The target is a reductase of the EthD family from a Planctomycetota bacterium, and the sequence used here may represent just one domain of the protein.

Target sequence: MFRLTAVYPAADGAKFDWDYYTTKHFDLVREACGPHGLVAAGAVQCVPGPDGSSPPYVAVANIDFESAEKFAAAFPVAAPILMGDIPNFTTIQPIITVGPVHS

The site is a largely nonpolar helical surface running from Ala68 to Pro87, bordered by strand residues Phe2, Ile96 and Val98 and by a loop carrying Gln93 and Pro94. The binder is a nanobody of 122 residues, numbered sequentially rather than by an antibody convention.

Starting design: EVQLQASGGGLVQAGGSLRLSCAASGSGYNFNSMAWYRQSPGKERELVAKSEFGVLKYADSVKGRFTISNDAAKNTVDLQMNSLKPEDTAVYYCNAFAWNFRGTKFDEKDVWGQGTQVTVSS

Predicted structure:
């Protein structure tokens, strides 16, 4: 399994439209990645940690693909669409990481 | 601006080895998708080897003889060519699919390096 993680760092005054994100943005994720071995797509809405501290991130999204090959096929098509949609729900520029999943 | 600089070509006897190196530059660009192509006189440019997000692919004619390695930390892609044959004589081109995500825009470029001549004598 191959995973893309998008991390949205917390920033003063930053907007994050959870209604748009969890509906319209994830619809685009499923539409663009679905043909390319999409396994799962979801996000964590970050809350204060067990020690009460403010979270360093607003949101953390994971998009899982069957394989690195499926991800590599998806990326050129999906990335322009999904990254171009980000201004519709947030002013935050995400940090993107990718890699194989070890368990 | 994105640029590729290729090096390491030359003349070698059949059965010999060469290592090609390609260095990519471009502030803010990611280079996880890099490849080597080659072109012989009178033929179309063909893929030799590709590395995309750690997925390696080789032309059938070079499998077992050539090894591609991508060092994303250094933005380099190398092609180790062993057991060279006269049929491997060509101009070799480095290629990258570079991307950058900034603010509200995804920017992508398909970039080619200068060719480097590889000549394999019998």
């Amino acid at each position: 399994m191959f995973r893309l993680t998008a991390v949205y760092p917390a920033a003063d005054g930053a907007k994050f439209d959870w209604d748009y994100y969890t509906t319209k943005h994830f619809d685009l994720v499923r539409e663009a990645c679905g043909p390319h071995g999409l396994v799962a797509a979801g996000a964590v809405q970050c809350v204060p940690g067990p020690d009460g501290s403010s979270p360093p991130y607003v949101a953390v999204a994971n998009i899982d693909f069957e394989s690195a090959e499926k991800f590599a096929a998806a990326f050129p098509v999906a990335a322009p669409i999904l990254m171009g949609d980000i201004p519709n729900f947030t002013t935050i520029q995400p940090i993107i990481t990718v890699g194989p999943v070890h368990s | 601006e994105v640029q590729l600089q290729a090096s390491g070509g030359g003349l070698v006897q059949a059965g010999g080895s060469l290592r090609l190196s390609c260095a990519a530059s471009g502030s803010g660009y990611n280079f996880n998708s890099m490849a080597w192509y080659r072109q012989s006189p009178g033929k179309e440019r063909e893929l030799v080897a590709k590395s995309e997000f750690g997925v390696l692919k080789y032309a059938d004619s070079v499998k077992g003889r050539f090894t591609i390695s991508n060092d994303a930390a250094k933005n380099t892609v190398d092609l180790q060519m062993n057991s060279l044959k006269p049929e491997d004589t060509a101009v070799y081109y480095c290629n990258a699919f570079a991307w950058n995500f900034r603010g509200t825009k995804f920017d992508e470029k398909d970039v080619w390096g200068q060719g480097t001549q590889v000549t394999v004598s019998s």

All structures and outcomes described here are computed predictions, untested by experiment. Each mutant is built on the baseline, the best design so far, and compared with it.

At the outset, CDR2 places Phe53 against target Phe71, Ala72 and Phe75, and Val55 against target Ala68 and Glu69. In CDR3, Phe97 meets target Pro76, Trp99 meets target Phe75, and Phe101 and Phe106 flank target Met83. The backbones of Phe101 and Gly103 hydrogen-bond to target Gln93.

With Phe101 to Glu and Phe106 to Tyr, the first mutant is predicted to bind more loosely. In the baseline, Phe101 rests on target Met83, Ile86, Gln93 and Pro94, and Phe106 on target Ala79, Pro80 and Met83. The mutant has no reliable placement on the target. Burying a carboxylate among nonpolar groups is probably costly, although the added hydroxyl may also contribute.

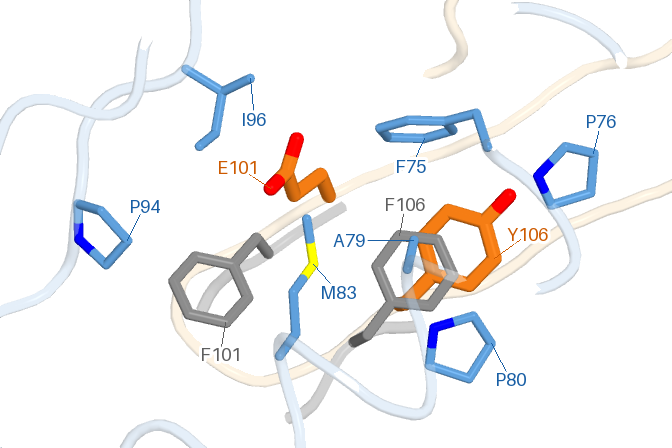
Phe101 to Glu and Phe106 to Tyr near target Pro80, Met83 and Pro94, with old side chains gray, new ones orange and target residues blue. Throughout, dashed lines are the polar contacts of just the one model drawn; the text follows the consensus of the predictions, so the two can differ.

On its own, Phe106 to Pro pushes predicted binding downward. No dependable pose emerges. Proline is shorter than phenylalanine and restricts the backbone, so in this loop it may fail to cover target Ala79, Pro80 and Met83.

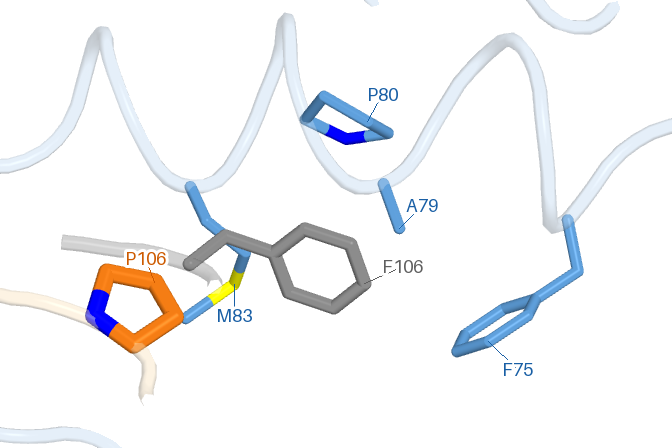
Phe106 to Pro beside target Ala79, Pro80 and Met83.

After Phe53 to Ile, Phe97 to Met and Phe101 to Val, computed binding is reduced. Aromatic rings are removed from target Phe75, Pro76 and Met83 at once, and the docking becomes uncertain. The replacements remain hydrophobic, which suggests that size and shape matter too, but no single substitution can be blamed.

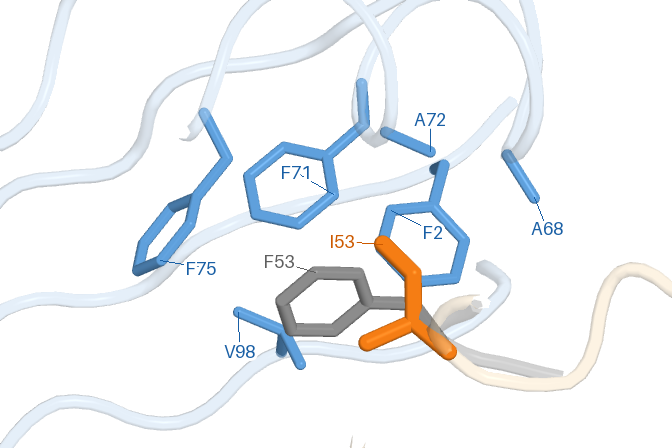
Phe53 to Ile near target Phe71, Ala72 and Phe75, with the mutant laid onto the earlier pose.

Combining Val55 to Gly with Gly103 to Phe is predicted to be roughly neutral for binding. Gly55 only grazes target Ala68, and Phe103 only brushes target Met83 and Gln93. The binder shifts, losing its backbone hydrogen bonds from positions 101 and 103. Phe53 trades target Phe75 for Phe2, Trp99 gains target Pro76, and Glu52 approaches the like-charged target Glu69. Gains and losses apparently cancel, and the baseline stays.

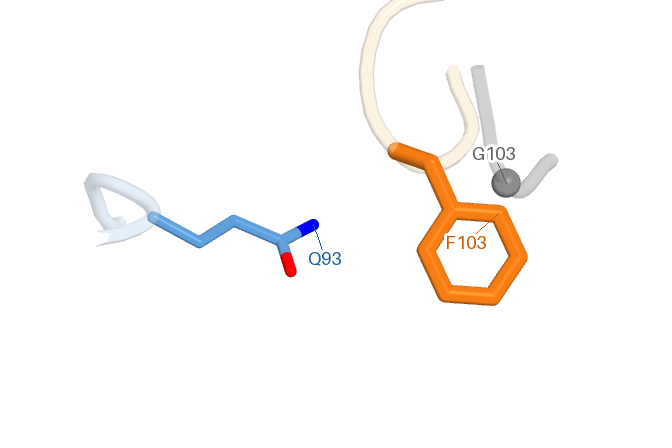
Gly103 to Phe near target Gln93, with the old binder laid onto the new pose.

For Phe101 to Trp, the prediction is that binding goes down. The mutant cannot be placed with confidence. The larger indole may not fit between target Met83, Ile86 and Pro94 as this loop presents it.

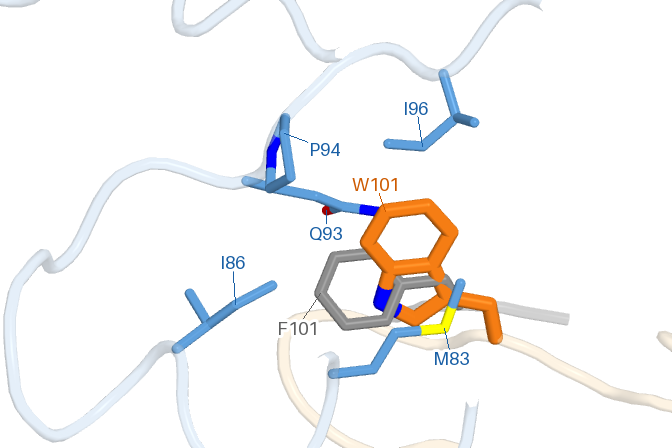
Phe101 to Trp among target Met83, Ile86, Gln93 and Pro94.

The mutant carrying Val55 to Phe and Trp99 to Phe is expected to bind worse, and its pose is unresolved. Extra bulk could crowd target Ala68 and Glu69, while a smaller ring could cover target Phe75 less well. The two effects cannot be separated.

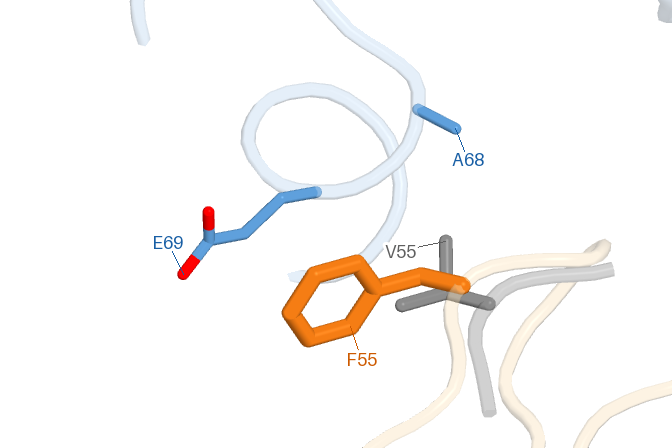
Val55 to Phe beside target Ala68 and Glu69.

With Phe53 to Trp, the nanobody is predicted to bind much as the baseline does. The indole keeps target Phe71, Ala72 and Phe75 and extends to target Val98. There is evidently room for a larger ring, but it brings no clear benefit and is not retained.

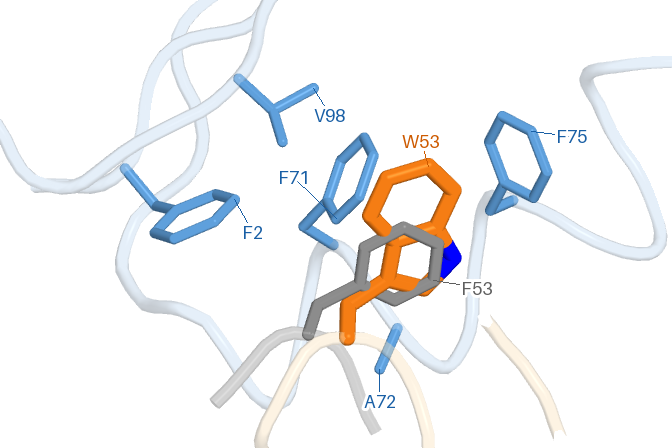
Phe53 to Trp among target Phe71, Ala72, Phe75 and Val98.

Together, Phe101 to Tyr and Arg102 to Thr move computed binding downward, leaving no convincing pose. Arg102 makes only glancing contact with target Gln93, so suspicion falls on the hydroxyl introduced near target Met83 and Ile86. A change in loop shape caused by threonine is also possible.

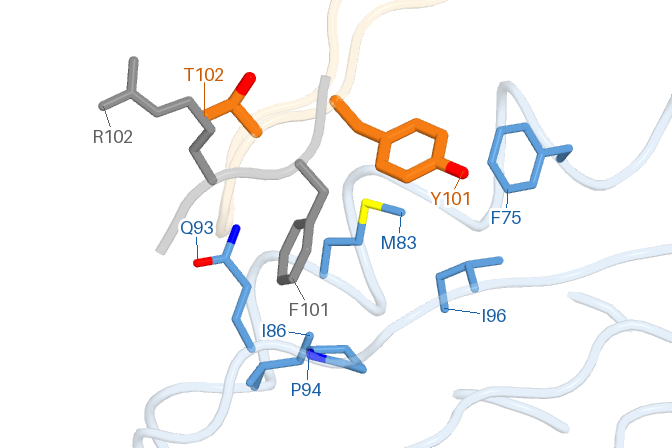
Phe101 to Tyr and Arg102 to Thr near target Met83, Ile86 and Gln93.

Following Phe53 to Asn, predicted binding is reduced, and the complex is poorly defined. A small polar amide is presumably a weak partner for target Phe71 and Phe75, which accept either phenylalanine or tryptophan.

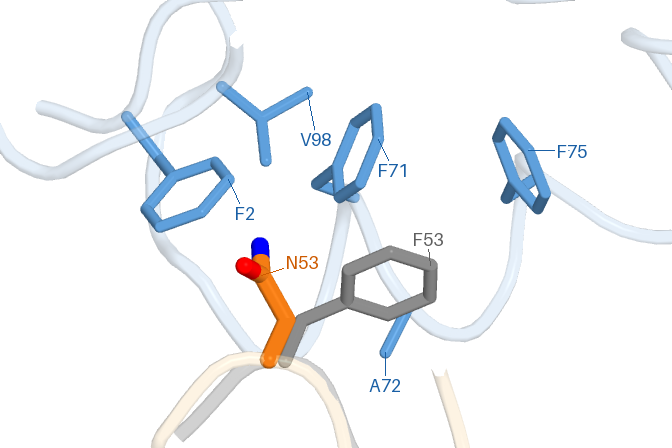
Phe53 to Asn near target Phe71, Ala72 and Phe75, with the mutant laid onto the earlier pose.

Val55 to Leu is predicted to be detrimental to binding. Valine's fit against target Ala68 and Glu69 gives way to an uncertain docking. Since the mutant containing Phe55 also falls behind and the one containing Gly55 does not, space here seems limited.

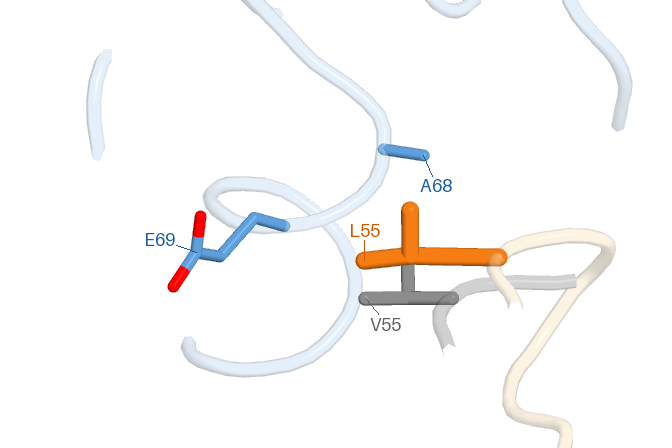
Val55 to Leu beside target Ala68 and Glu69.

For Phe101 to Trp paired with Gly103 to Gln, computed binding is down. No trustworthy pose shows whether the hydrogen bonds to target Gln93 survive. Trp101 alone is already unfavorable on this baseline, so we learn only that glutamine does not rescue it.

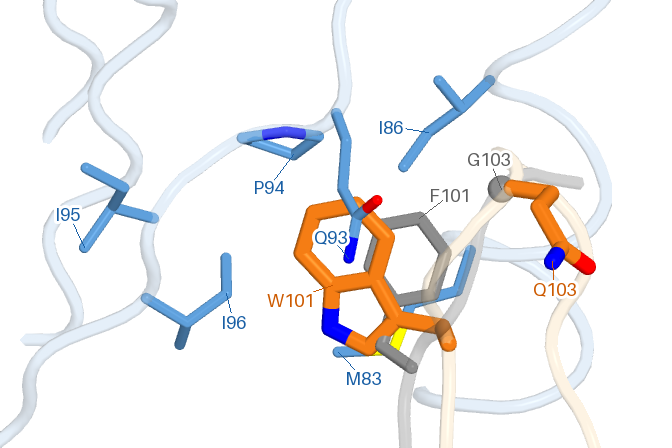
Phe101 to Trp and Gly103 to Gln near target Met83, Gln93 and Pro94.

The Gly103 to His mutant is predicted to bind better. Position 103 keeps its backbone hydrogen bond to target Gln93, Thr104 forms another, and Glu108 comes to rest on target Pro80. Meanwhile, Phe53 leaves target Ala72 and Thr104 leaves target Pro87. The imidazole gains no contact of its own, so the benefit probably comes from repositioning the loop. This mutant becomes the baseline.

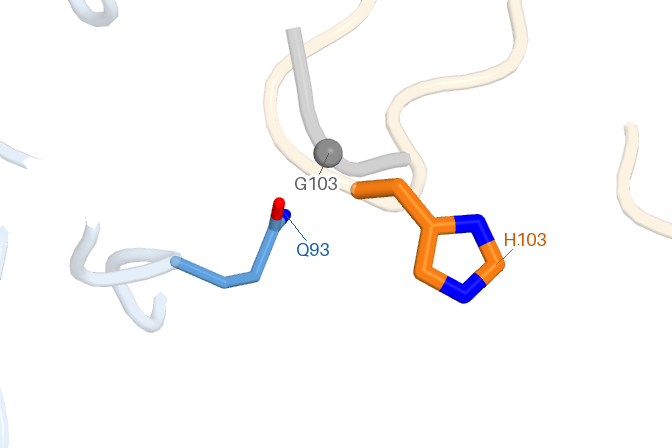
Gly103 to His beside target Gln93.

With Glu52 to Val and Glu108 to Ala, the nanobody is expected to bind more tightly. Val52 keeps the contact with target Ala72, whereas Ala108 lets go of target Pro80. Nearby, Phe53 gains target Val98 and Val55 gains target Ala72. Removing carboxylates from a nonpolar interface with target Glu69 at its edge plausibly helps, though neither substitution is tested alone. Both are carried forward.

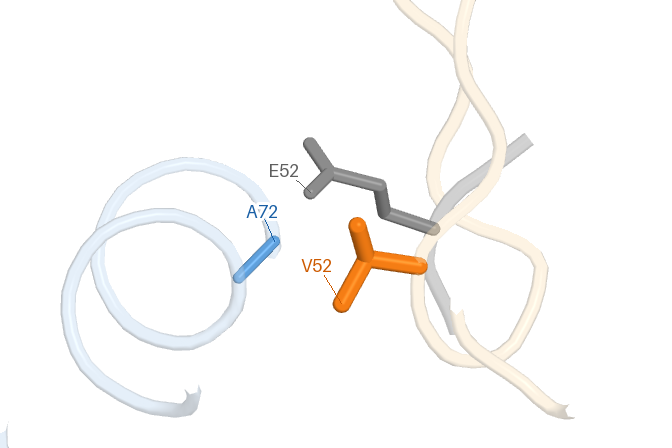
Glu52 to Val beside target Ala72.

On this new baseline, Phe101 to Trp pushes predicted binding sharply downward. The packing around target Met83 and Pro94 again gives way to an unreliable pose. The intervening substitutions have apparently not made room for the indole.

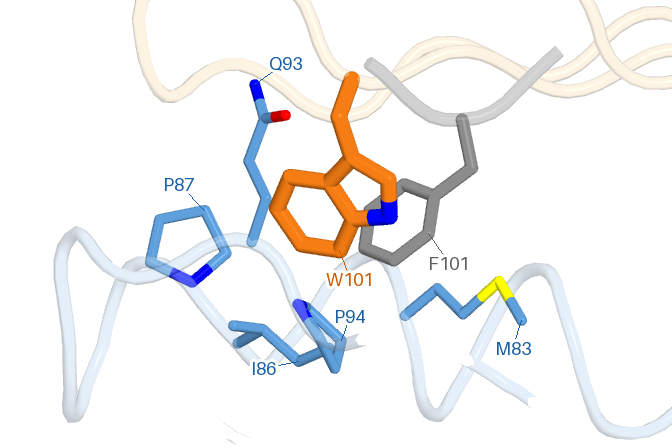
Phe101 to Trp among target Met83, Ile86, Pro87 and Pro94.

After Asn100 to Gly, Phe101 to Trp and Phe106 to Pro, computed binding is improved. Trp101 now lies on target Met83, Gln93 and Pro94, without phenylalanine's contact to target Ile86. Pro106 keeps target Met83 and exchanges Ala79 and Pro80 for Pro87. Gly100 lightly touches target Met83, where asparagine had no stable partner. Phe97 gains target Ala79, Trp99 gains target Ile96 and Ala108 gains target Pro80, while Thr104 loses target Ile86 and its hydrogen bond to target Gln93.

Trp101 and Pro106 are each unfavorable when introduced singly, so context matters. Glycine's flexibility and proline's constraint may together reshape the loop to seat the indole, but their roles are not isolated. All three substitutions enter the baseline.

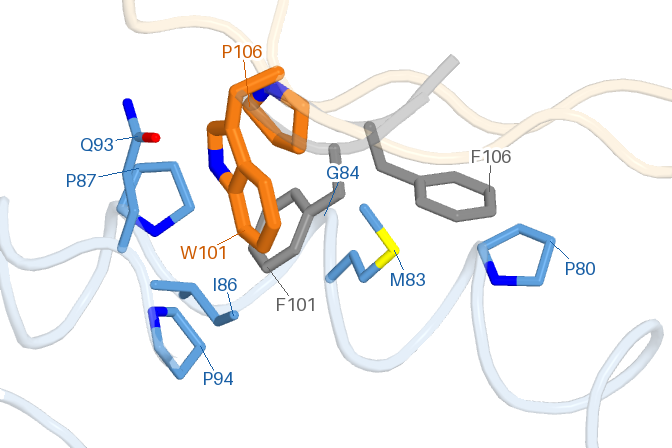
Phe101 to Trp and Phe106 to Pro near target Met83, Pro87, Gln93 and Pro94.

Combining Trp101 to Met with Pro106 to Leu is predicted to be strongly detrimental. Met101 retains only target Gln93, and Leu106 meets target Met83 and Ile86 but leaves Pro87. The binder shifts: Ser33, Val52 and Phe97 find new partners, but Phe97 loses target Pro76, Trp99 loses target Phe75 and Ala108 loses target Pro80. Flexible chains seem unable to hold the arrangement that the two rings support.

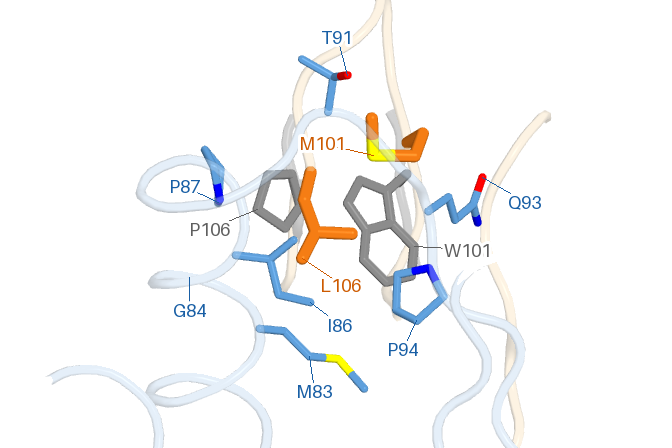
Trp101 to Met and Pro106 to Leu near target Met83, Ile86, Pro87 and Gln93.

For Ser33 to Val in CDR1, predicted binding is up. Serine makes no lasting contact, whereas valine packs against target Phe75. A small hydrophobic group probably fills unused space beside that ring, and Val33 is kept.

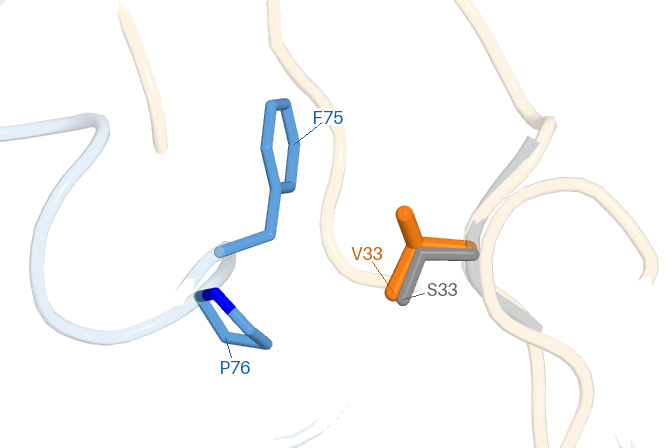
Ser33 to Val beside target Phe75 and Pro76.

The mutant with Phe97 to Ile and Gly100 to Val is expected to bind far worse, and no clear pose remains. Isoleucine may fail to span target Phe75, Pro76, Ala79 and Pro80 as phenylalanine does. Valine may crowd target Met83 or forbid a backbone conformation open to glycine. Either could account for the loss.

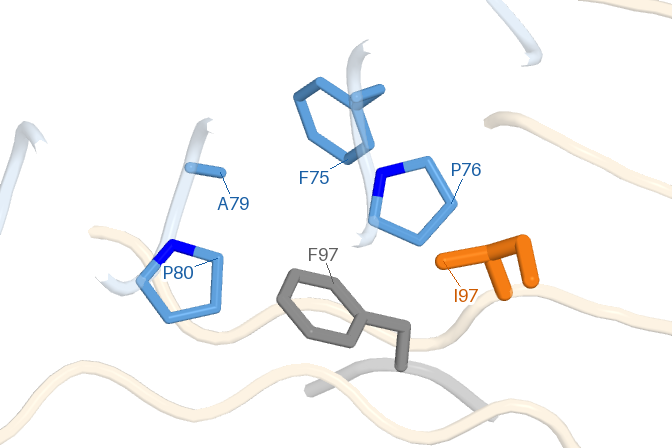
Phe97 to Ile beside target Phe75, Pro76, Ala79 and Pro80.

With Phe97 to Met and His103 to Gly, the nanobody is predicted to bind more tightly. Met97 keeps target Phe75, Pro76 and Pro80, giving up Ala79. His103 has by now no persistent contact, and glycine restores the backbone hydrogen bond to target Gln93. Val33 also gains target Pro76, and Val52 gains target Phe75. The remodelled loop may no longer need histidine, and methionine may let neighbors settle closer, but the credit cannot be divided. Both substitutions are kept.

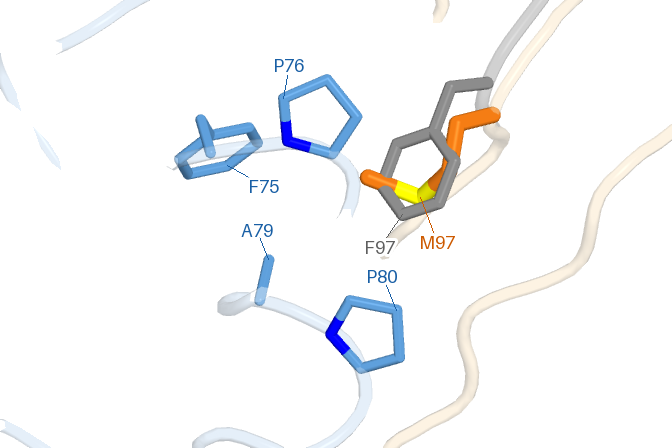
Phe97 to Met beside target Phe75, Pro76, Ala79 and Pro80.

This last mutant is the best design overall, with a confidently modelled interface and far better predicted binding than the start. It carries Val33, Val52, Met97, Gly100, Trp101, Pro106 and Ala108, with position 103 back at glycine.

Final design: EVQLQASGGGLVQAGGSLRLSCAASGSGYNFNVMAWYRQSPGKERELVAKSVFGVLKYADSVKGRFTISNDAAKNTVDLQMNSLKPEDTAVYYCNAMAWGWRGTKPDAKDVWGQGTQVTVSS

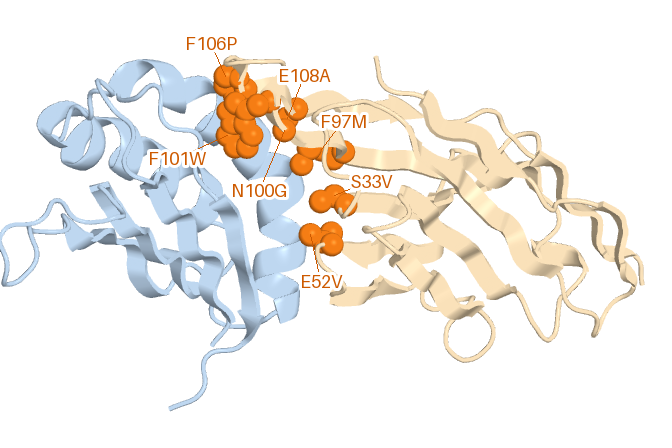
The final complex, with the target pale blue, the binder pale orange and side chains that differ from the start shown as orange spheres.

The predictions favor close nonpolar packing around two target residues, Phe75 and Met83. Around Phe75, the binder does best with valines at 33 and 52, an aromatic ring at 53, tryptophan at 99, and methionine or phenylalanine at 97. Position 55 suits a compact residue such as valine. Around target Met83, the favored arrangement is Gly100, Trp101 and Pro106 taken as a set, with Ala108 against target Pro80. Target Gln93 supplies the polar anchor through a hydrogen bond to the backbone at binder position 103.

The predictions discourage a small polar side chain at 53, added bulk at 55, and tryptophan at 101 or proline at 106 introduced alone. Less directly, they argue against carboxylates facing this surface and against giving up the ring at 101.